The target is a SAM domain-containing protein from Endopterygota.

Target sequence: MVEEVVNTNNKSKNRTARPRPVYLWNVLDVQKWLRRHCSDYYQSYHEKFLYHDITGRALLRLNENILMRLGIEDKEHRMDIWREIMKLHLKTDILEIRDIERRNNMNYD

Starting antibody Fv: VH: EVQLVQSGAEVKKPGASVKVSCKASGYTFTYFAIHWVRQAPGQGLEWIGGILPKNGETFYRRKFQGRVTMTADTSTSTVYMELSSLRSEDTAVYYCARFSVDEDGSAYWGQGTLVTVSS VL: DVQVTQSPSSLSASVGDRVTITCRSSESVAFPDNEYDLSWYLHKPGKAPQLLIYEASKRASGVPDRFSGSGSGTDFTLTISSLQPEDFATYYCQQYYSGIWTFGQGTKVEIK

Structure prediction before any mutation:
């Protein structure tokens, strides 16, 4: 028996770390996302997101009207930012689907 | 232009505390977290923690939890890092750094503060 | 906690050499859009760390194009295409994850 004594329940679990889901992002994670995906607008608007304590959970709930209340007065800018937020919704859904498939994969083996 | 200017070198005895300051200018102080990193002689860079000045929220590396305190004074645009119960292993150069890169790819670090712990 | 390991710990090279340094993370910390918040720093005694690469592959302001970064998942690489006299220094990778900075142990690049 050469199966390593490494406990499969605790140590030998071969789990690839999964990206942190958007709804768990803190304020700093949202700032990093703004810098990377809304780079044309980061300088102008990142402080508005920080001022309102926008976490990932809050980010996912934003729409155009809420973006205007945050102080993003240019409609084209709001639509561009909202499009990036909608991409996050899609990526979040894909991650949840993968989680469901992982939990269910034994059903089809 | 963005600058982070740190307080001068300190010499302390074991068991004492040290408080290093980092004064920010050239940007809106409350909009960026400030992180602290140290390098002991012959060692690599080691992250200590950070603070978000807007609300004073701190996050500390577990190794330093209980010995480190970070605070921010928005009236002077200054963050402080205090390390207590000093040991010889705490001898290092301490740096403050601003959380995020600007859109042009610029990062901002303080000049470093040497803290020496000796009997 | 994310752990980050660099390889090699040190290397000797001559001016003009191509140098490759690797950084391995204990877990993938990508954002859901396959973006990685991994940085590379150059550090010389008596000076603050200098950012070379951010977001895995973007060169920081003023950094020469001989420096490049690549990688995804858990494996990242800094390449110096033609080593210059000023490039002899210690190099660190640094990963961001949920407010936490994790540095690799460093790679010292020395004159052969």
């Amino acid at each position: 028996m050469v199966e390593e004594v490494v406990n499969t329940n605790n140590k030998s679990k071969n789990r690839t770390a999964r990206p942190r889901p958007v709804y768990l992002w803190n304020v700093l994670d949202v700032q990093k996302w703004l810098r990377r995906h809304c780079s044309d607008y980061y300088q102008s608007y990142h402080e508005k997101f920080l001022y309102h304590d926008i976490t990932g959970r809050a980010l996912l709930r934003l729409n155009e009207n809420i973006l205007m209340r945050l102080g993003i007065e240019d409609k084209e800018h709001r639509m561009d930012i909202w499009r990036e937020i909608m991409k996050l919704h899609l990526k979040t859904d894909i991650l949840e689907i993968r989680d469901i498939e992982r939990r269910n994969n034994m059903n089809y083996d | 232009e963005v600058q982070l200017v740190q307080s001068g070198a300190e010499v302390k005895k074991p068991g004492a505390s040290v408080k290093v300051s980092c004064k920010a200018s050239g940007y809106t102080f409350t909009y960026f977290a400030i992180h602290w990193v140290r390098q002991a002689p012959g060692q690599g860079l080691e992250w200590i923690g950070g603070i978000l000045p807007k609300n004073g929220e701190t996050f500390y590396r577990r190794k330093f939890q209980g010995r480190v305190t970070m605070t921010a004074d928005t009236s002077t645009s200054t963050v402080y890092m205090e390390l207590s119960s000093l040991r010889s292993e705490d001898t290092a150069v301490y740096y403050c750094a601003r959380f995020s890169v600007d859109e042009d790819g610029s990062a901002y670090w303080g000049q470093g503060t040497l803290v020496t712990v000796s009997s | 906690d994310v752990q980050v390991t660099q390889s090699p710990s040190s290397l000797s090279a001559s001016v003009g050499d191509r140098v490759t340094i690797t950084c391995r993370s204990s877990e993938s910390v990508a954002f859901p859009d396959n973006e990685y918040d991994l940085s590379w720093y150059l550090h010389k005694p008596g000076k603050a760390p200098q950012l070379l690469i951010y977001e895995a592959s973007k060169r920081a302001s003023g950094v020469p194009d001989r420096f490049s970064g690549s990688g995804s998942g858990t494996d990242f690489t800094l390449t110096i295409s033609s080593l210059q006299p000023e490039d002899f220094a210690t190099y660190y990778c640094q990963q961001y994850y949920s407010g936490i900075w994790t540095f690799g142990q460093g790679t010292k690049v020395e004159i052969k």

Every structure and every effect on binding described here comes from computation, not experiment.

## Heavy V101→E

Heavy V101→E, in CDR-H3 (numbering runs sequentially along each chain), is predicted to make a stronger binder than the starting design. The start cannot be placed reliably on the target, whereas the glutamate lies against target K32 and R35 and forms salt bridges with R35 and R36. An acid probably anchors the loop on this basic patch as valine cannot. This variant becomes the parent, the design on which further mutations are made.

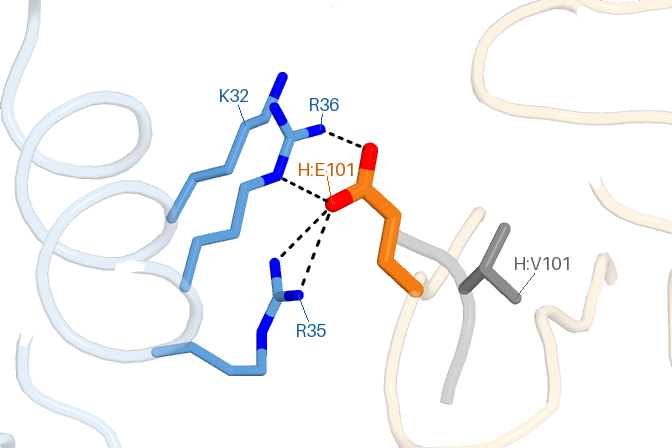
Heavy V101→E near target K32, R35 and R36, with the old binder laid onto the new pose, the old side chain gray, the new one orange and target residues blue. These views use one predicted model apiece and draw its polar contacts as dashes; the description keeps to bonds found in a majority of the models.

## Light S28→E

With light S28→E applied in CDR-L1, predicted binding is maintained. The serine rests against target A17; the glutamate rests against T16 and hydrogen-bonds to the A17 backbone. Other changes may offset one another: target R20, for example, gains a salt bridge with light D37 but loses its hydrogen bond with light S98. The parent is kept.

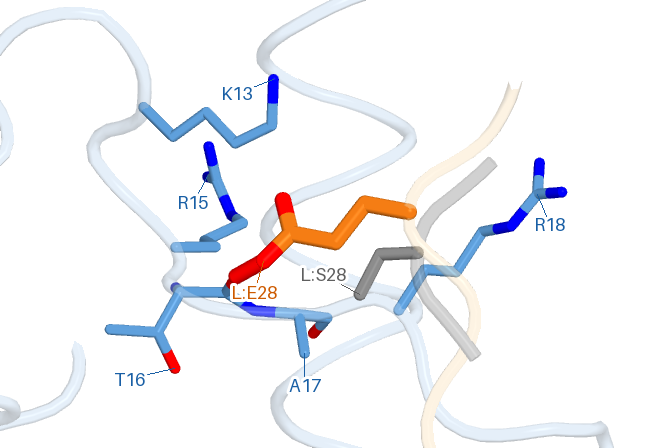
Light S28→E with target K13, R15, T16, A17 and R18.

## Light F31→K

Light F31→K, in CDR-L1, seems binding-neutral in the prediction. The phenylalanine lies across target W25, D29 and K32, while the lysine puts a positive charge near target K32 and R36. The pose shifts, heavy E101 lets go of target R35, and light D33 gains a hydrogen bond to target H37. The rearrangement may compensate for otherwise unfavorable chemistry. The mutation is not carried forward.

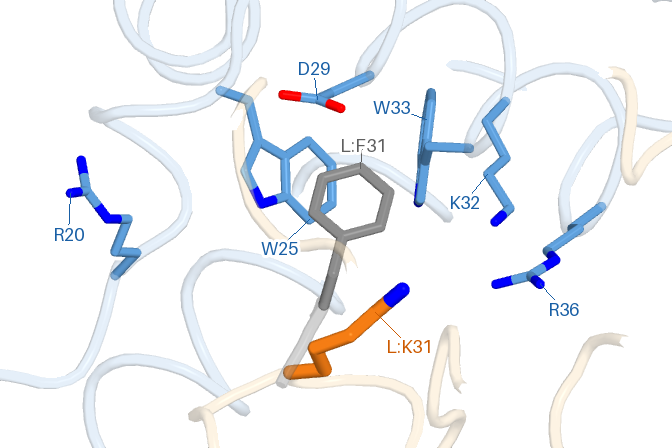
Light F31→K with target R20, W25, D29, K32, W33 and R36.

## Light S28→D

The light S28→D variant is expected to be just as able to bind as the parent, which stays in place. Aspartate sits against target A17, as serine does. Backbone hydrogen bonds from light A30 to target R20 and from light F31 to target R36 disappear at no evident net cost.

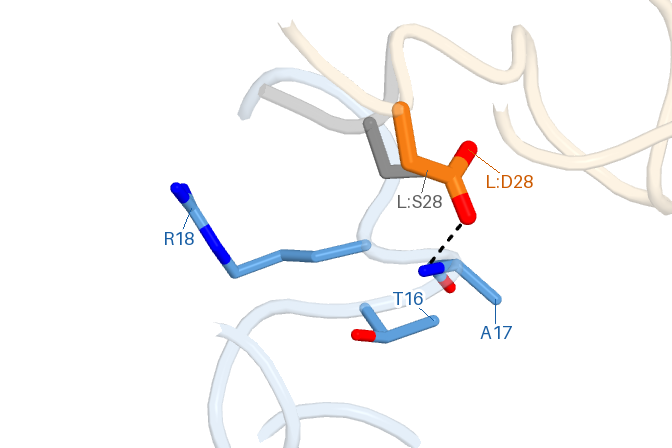
Light S28→D beside target T16, A17 and R18.

## Light S28→I

Computed affinity after light S28→I stands level with that of the parent. Isoleucine also keeps the contact with target A17. Since small polar, acidic and hydrophobic side chains all fare alike, this position probably contributes little. The serine stays.

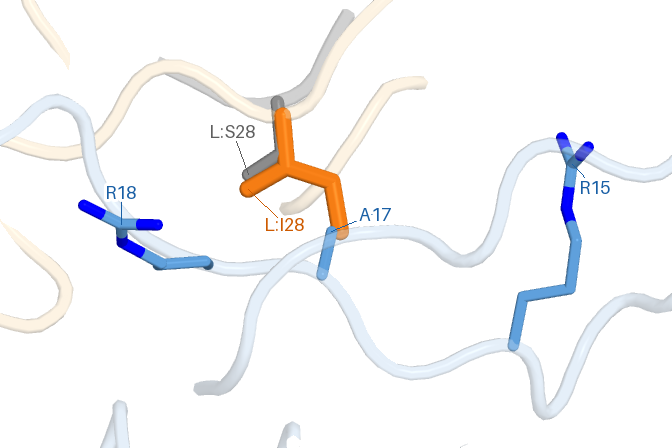
Light S28→I beside target R15, A17 and R18.

## Light S98→N

As a variant of the parent, light S98→N in CDR-L3 is modelled as an equally effective binder. The serine hydrogen-bonds to target R20, whereas the asparagine only grazes R20 and L24. Heavy E101 also loses its salt bridges, while light F31 gains contact with target W33. The contacts do not explain why these losses are tolerated. The parent is unchanged.

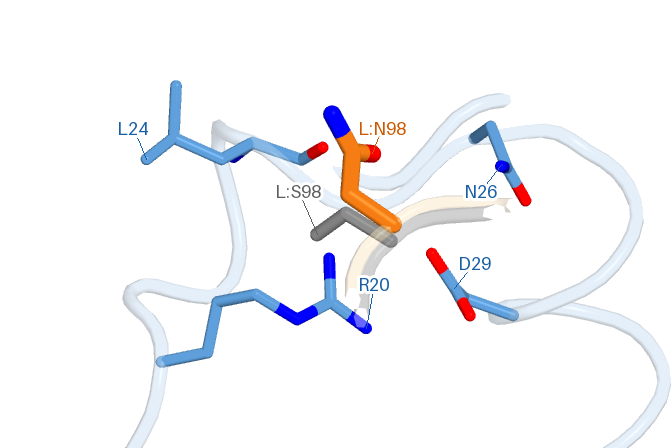
Light S98→N with target R20, L24, N26 and D29.

## Light S98→K

With light S98→K applied, predicted binding is sharply reduced. The serine's hydrogen bond to target R20 has no counterpart to inspect, because the variant finds no dependable binding mode. A long, positive side chain may both crowd the site and repel the arginine, which would fit the tolerance for the shorter, neutral asparagine. The mutation is dropped.

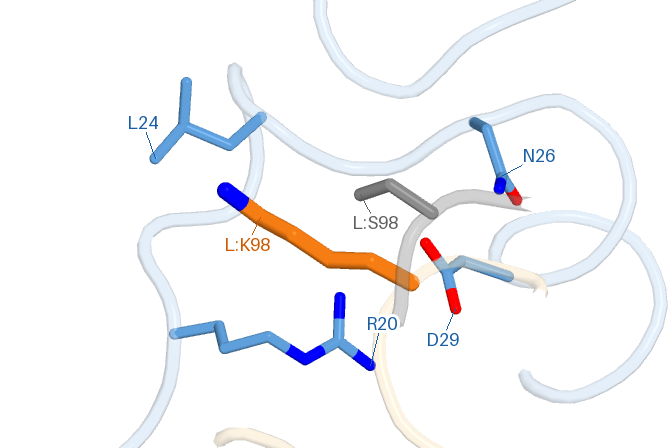
Light S98→K with target R20, L24, N26 and D29.

## Light F31→P

In the model, light F31→P seems to hurt binding. Phenylalanine's contacts with target W25, D29 and K32 vanish, as does its backbone hydrogen bond to R36, and proline makes no lasting contact in return. The pose shifts and heavy E101 loses its salt bridges. Because lysine is tolerated here, proline's constraint on the backbone is a likelier cause than loss of the aromatic ring alone. The parent keeps its phenylalanine.

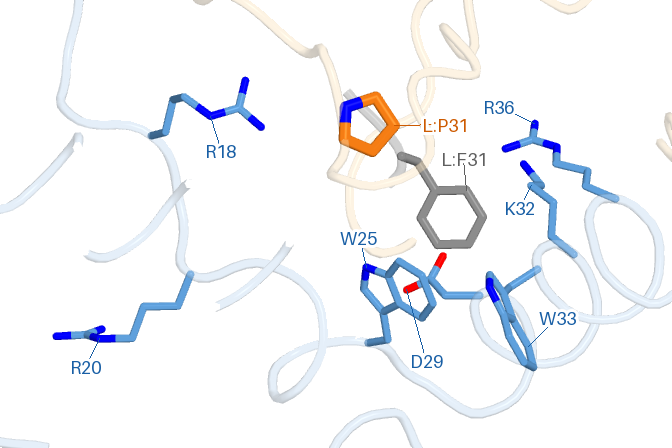
Light F31→P among target R18, R20, W25, D29, K32, W33 and R36.

## Heavy Y31→H

The heavy Y31→H mutation, in CDR-H1, is predicted to leave the antibody about as able to bind as before. Tyrosine lies against target H46, E47 and L50 and hydrogen-bonds to E47. In a shifted pose, histidine retains only the packing with E47 and L50, suggesting that a smaller ring suffices. It is not adopted.

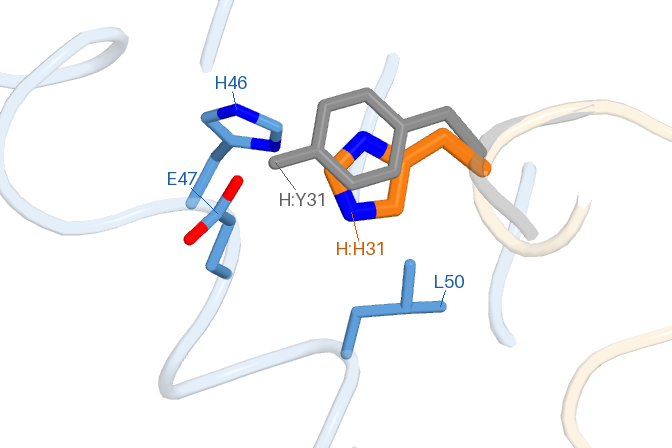
Heavy Y31→H beside target H46, E47 and L50.

## Heavy K54→W

Predicted affinity after heavy K54→W, in CDR-H2, falls far below the parent's. The lysine lies along target L50 and Y51, hydrogen-bonds to their backbones and forms a salt bridge with D53. With tryptophan, the complex can no longer be modelled with confidence. The bulky ring probably cannot fit while satisfying these polar groups. The lysine is retained.

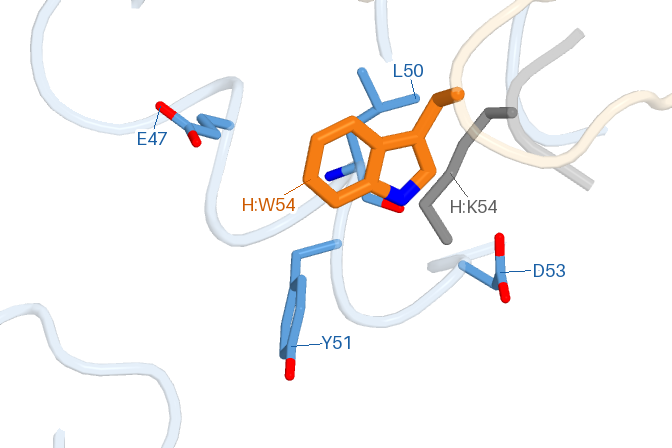
Heavy K54→W with target E47, L50, Y51 and D53.

## Light P32→Y

Light P32→Y, in CDR-L1, yields a stronger predicted binder than the parent. Proline touches target W25, H37 and L88; tyrosine keeps these and also reaches W33 and K91. The larger aromatic side chain plausibly covers this tryptophan-bearing surface more fully. Nearby, light F31 gains contact with target W33 and light E35 with target H37, although light A30 and F31 lose backbone hydrogen bonds. This variant becomes the parent.

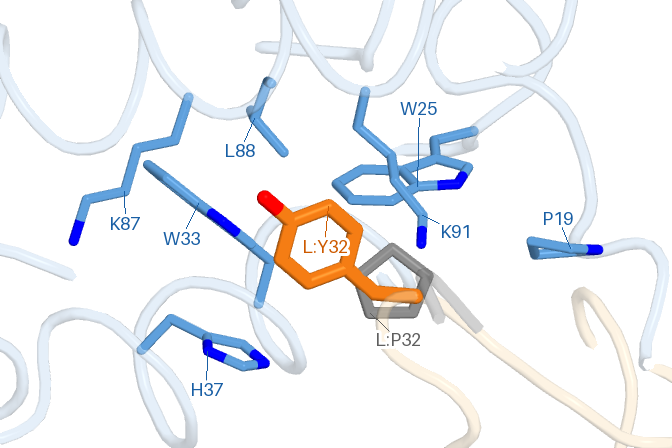
Light P32→Y among target P19, W25, W33, H37, K87, L88 and K91.

## Heavy E101→S

With heavy E101→S applied, binding is expected to weaken. In the current parent, the glutamate rests on target R35 and pairs with the charge of R36, whereas serine merely brushes R35. Together with the result for valine, this suggests that the position needs negative charge, reach or both. The glutamate stays.

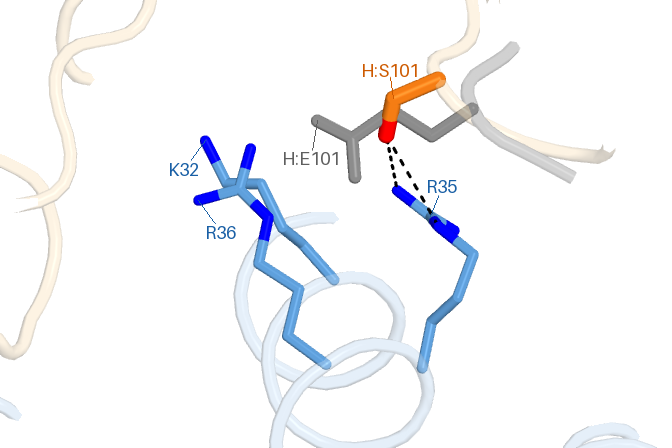
Heavy E101→S near target K32, R35 and R36.

## Light Y97→E

Light Y97→E, in CDR-L3, seems to help predicted binding greatly. Tyrosine simply leans on target R20, while glutamate forms a salt bridge with it. The only change elsewhere is lost packing between light E35 and target H37, so the new charge pair is the likely source of the gain. This variant is carried forward as the parent.

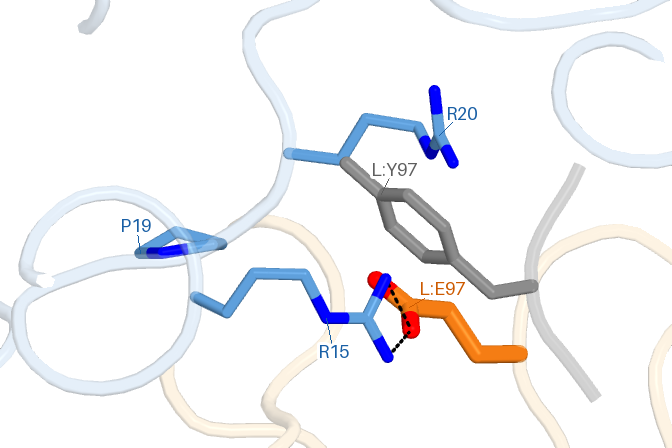
Light Y97→E beside target R15, P19 and R20.

## Heavy K54→H

The heavy K54→H variant is computed to bind about as well as the parent. Histidine preserves the packing against target L50 and Y51, bonds to the backbone of L50 instead of Y51, and replaces the salt bridge to D53 with a hydrogen bond. Set beside tryptophan, this implies that fit and hydrogen bonding matter more here than a full positive charge. The parent is kept.

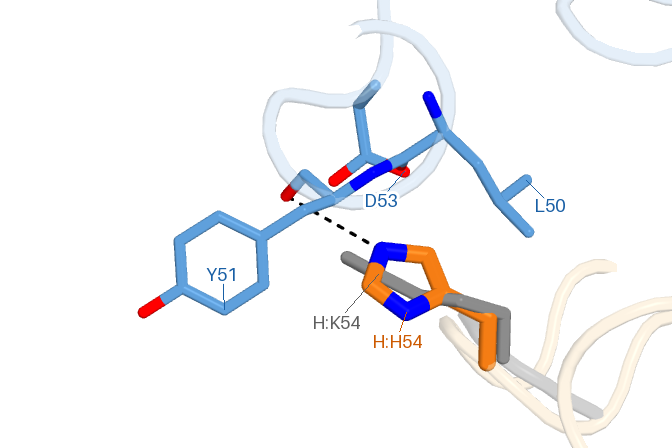
Heavy K54→H with target L50, Y51 and D53.

## Light E35→Y

Modelled affinity after light E35→Y, in CDR-L1, stands far below that of the parent. Glutamate forms a salt bridge with target R36 and a hydrogen bond with H37; tyrosine only rests against R36. Packing is also lost between heavy A33 and target L28, and between light E55 and target R36. As at light position 97, an arginine appears better served by an acid than by a ring. The mutation is discarded.

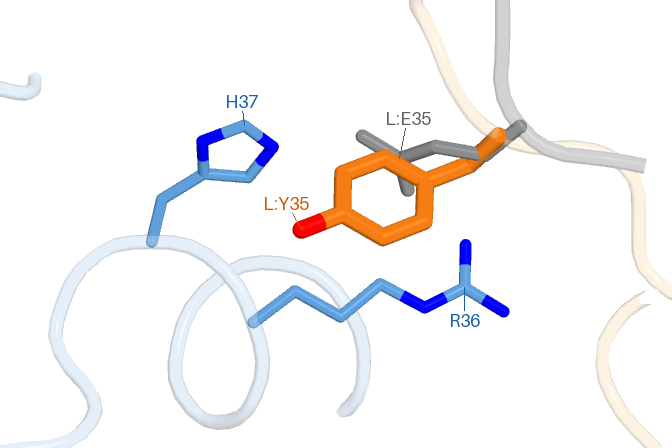
Light E35→Y beside target R36 and H37.

## Light E35→H

As a variant of the parent, light E35→H is a weaker predicted binder. Like tyrosine, histidine touches target R36 without reproducing the glutamate's polar bonds. Light D33 gives up target K91 and engages R36 and H37 instead, which may explain why the loss is smaller than with tyrosine. The glutamate remains.

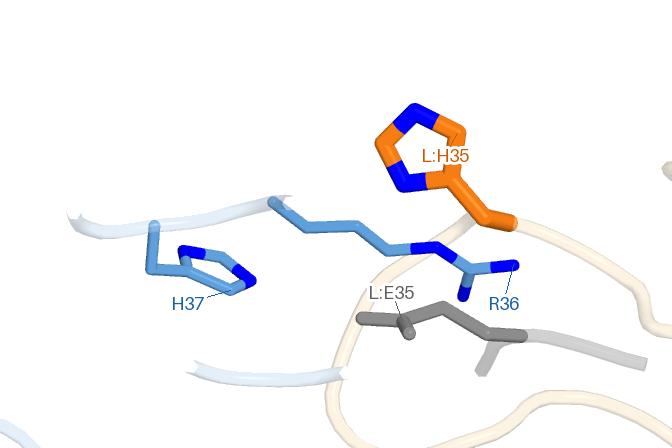
Light E35→H beside target R36 and H37.

## Light D37→Q

With light D37→Q applied in CDR-L1, computed binding drops steeply. The aspartate forms salt bridges with target K32 and R36, and the glutamine variant has no reliable placement on the target. Loss of the charge is the likely cause, though the added length could contribute. The parent stands.

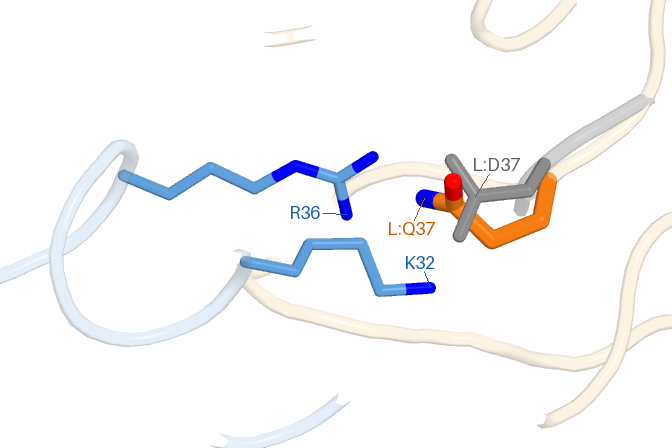
Light D37→Q near target K32 and R36, with the variant laid onto the parent's pose.

## The resulting design and what the target favors

The best design combines heavy V101→E, light P32→Y and light Y97→E. It has a confidently modelled interface and is predicted to bind far better than the start.

Final sequence: VH: EVQLVQSGAEVKKPGASVKVSCKASGYTFTYFAIHWVRQAPGQGLEWIGGILPKNGETFYRRKFQGRVTMTADTSTSTVYMELSSLRSEDTAVYYCARFSEDEDGSAYWGQGTLVTVSS VL: DVQVTQSPSSLSASVGDRVTITCRSSESVAFYDNEYDLSWYLHKPGKAPQLLIYEASKRASGVPDRFSGSGSGTDFTLTISSLQPEDFATYYCQQYESGIWTFGQGTKVEIK

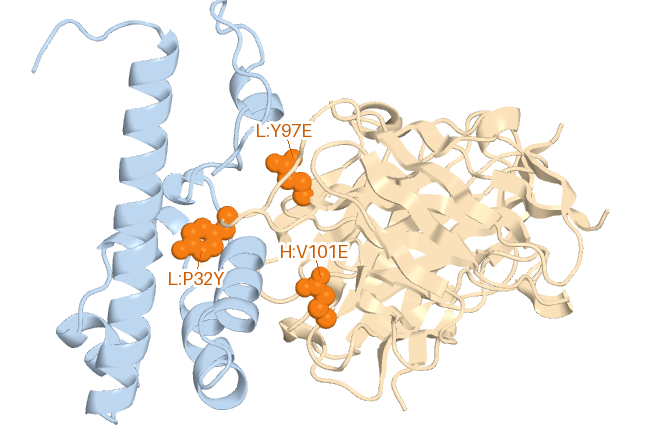
The whole final complex, with the target pale blue, the binder pale orange and the side chains that differ from the start as orange spheres.

Above all, the predictions favor acidic side chains facing the target's basic residues. Heavy E101 pairs with target R35 and R36, light E35 with target R36, light D37 with target K32 and R36, and light E97 with target R20. Every alternative examined at these positions fares worse. Placement appears essential, since an acid at light position 28 finds no charged partner and brings no gain.

They also favor a large aromatic side chain at light position 32, against target W25, W33, H37 and L88, and a hydrogen-bond donor such as lysine or histidine at heavy position 54, facing target D53 and the nearby backbone. Light position 28 and heavy position 31 accept the substitutions tried.

The changes to avoid, according to the predictions, are removal of those paired acids, lysine at light position 98 beside target R20, tryptophan at heavy position 54 and proline at light position 31.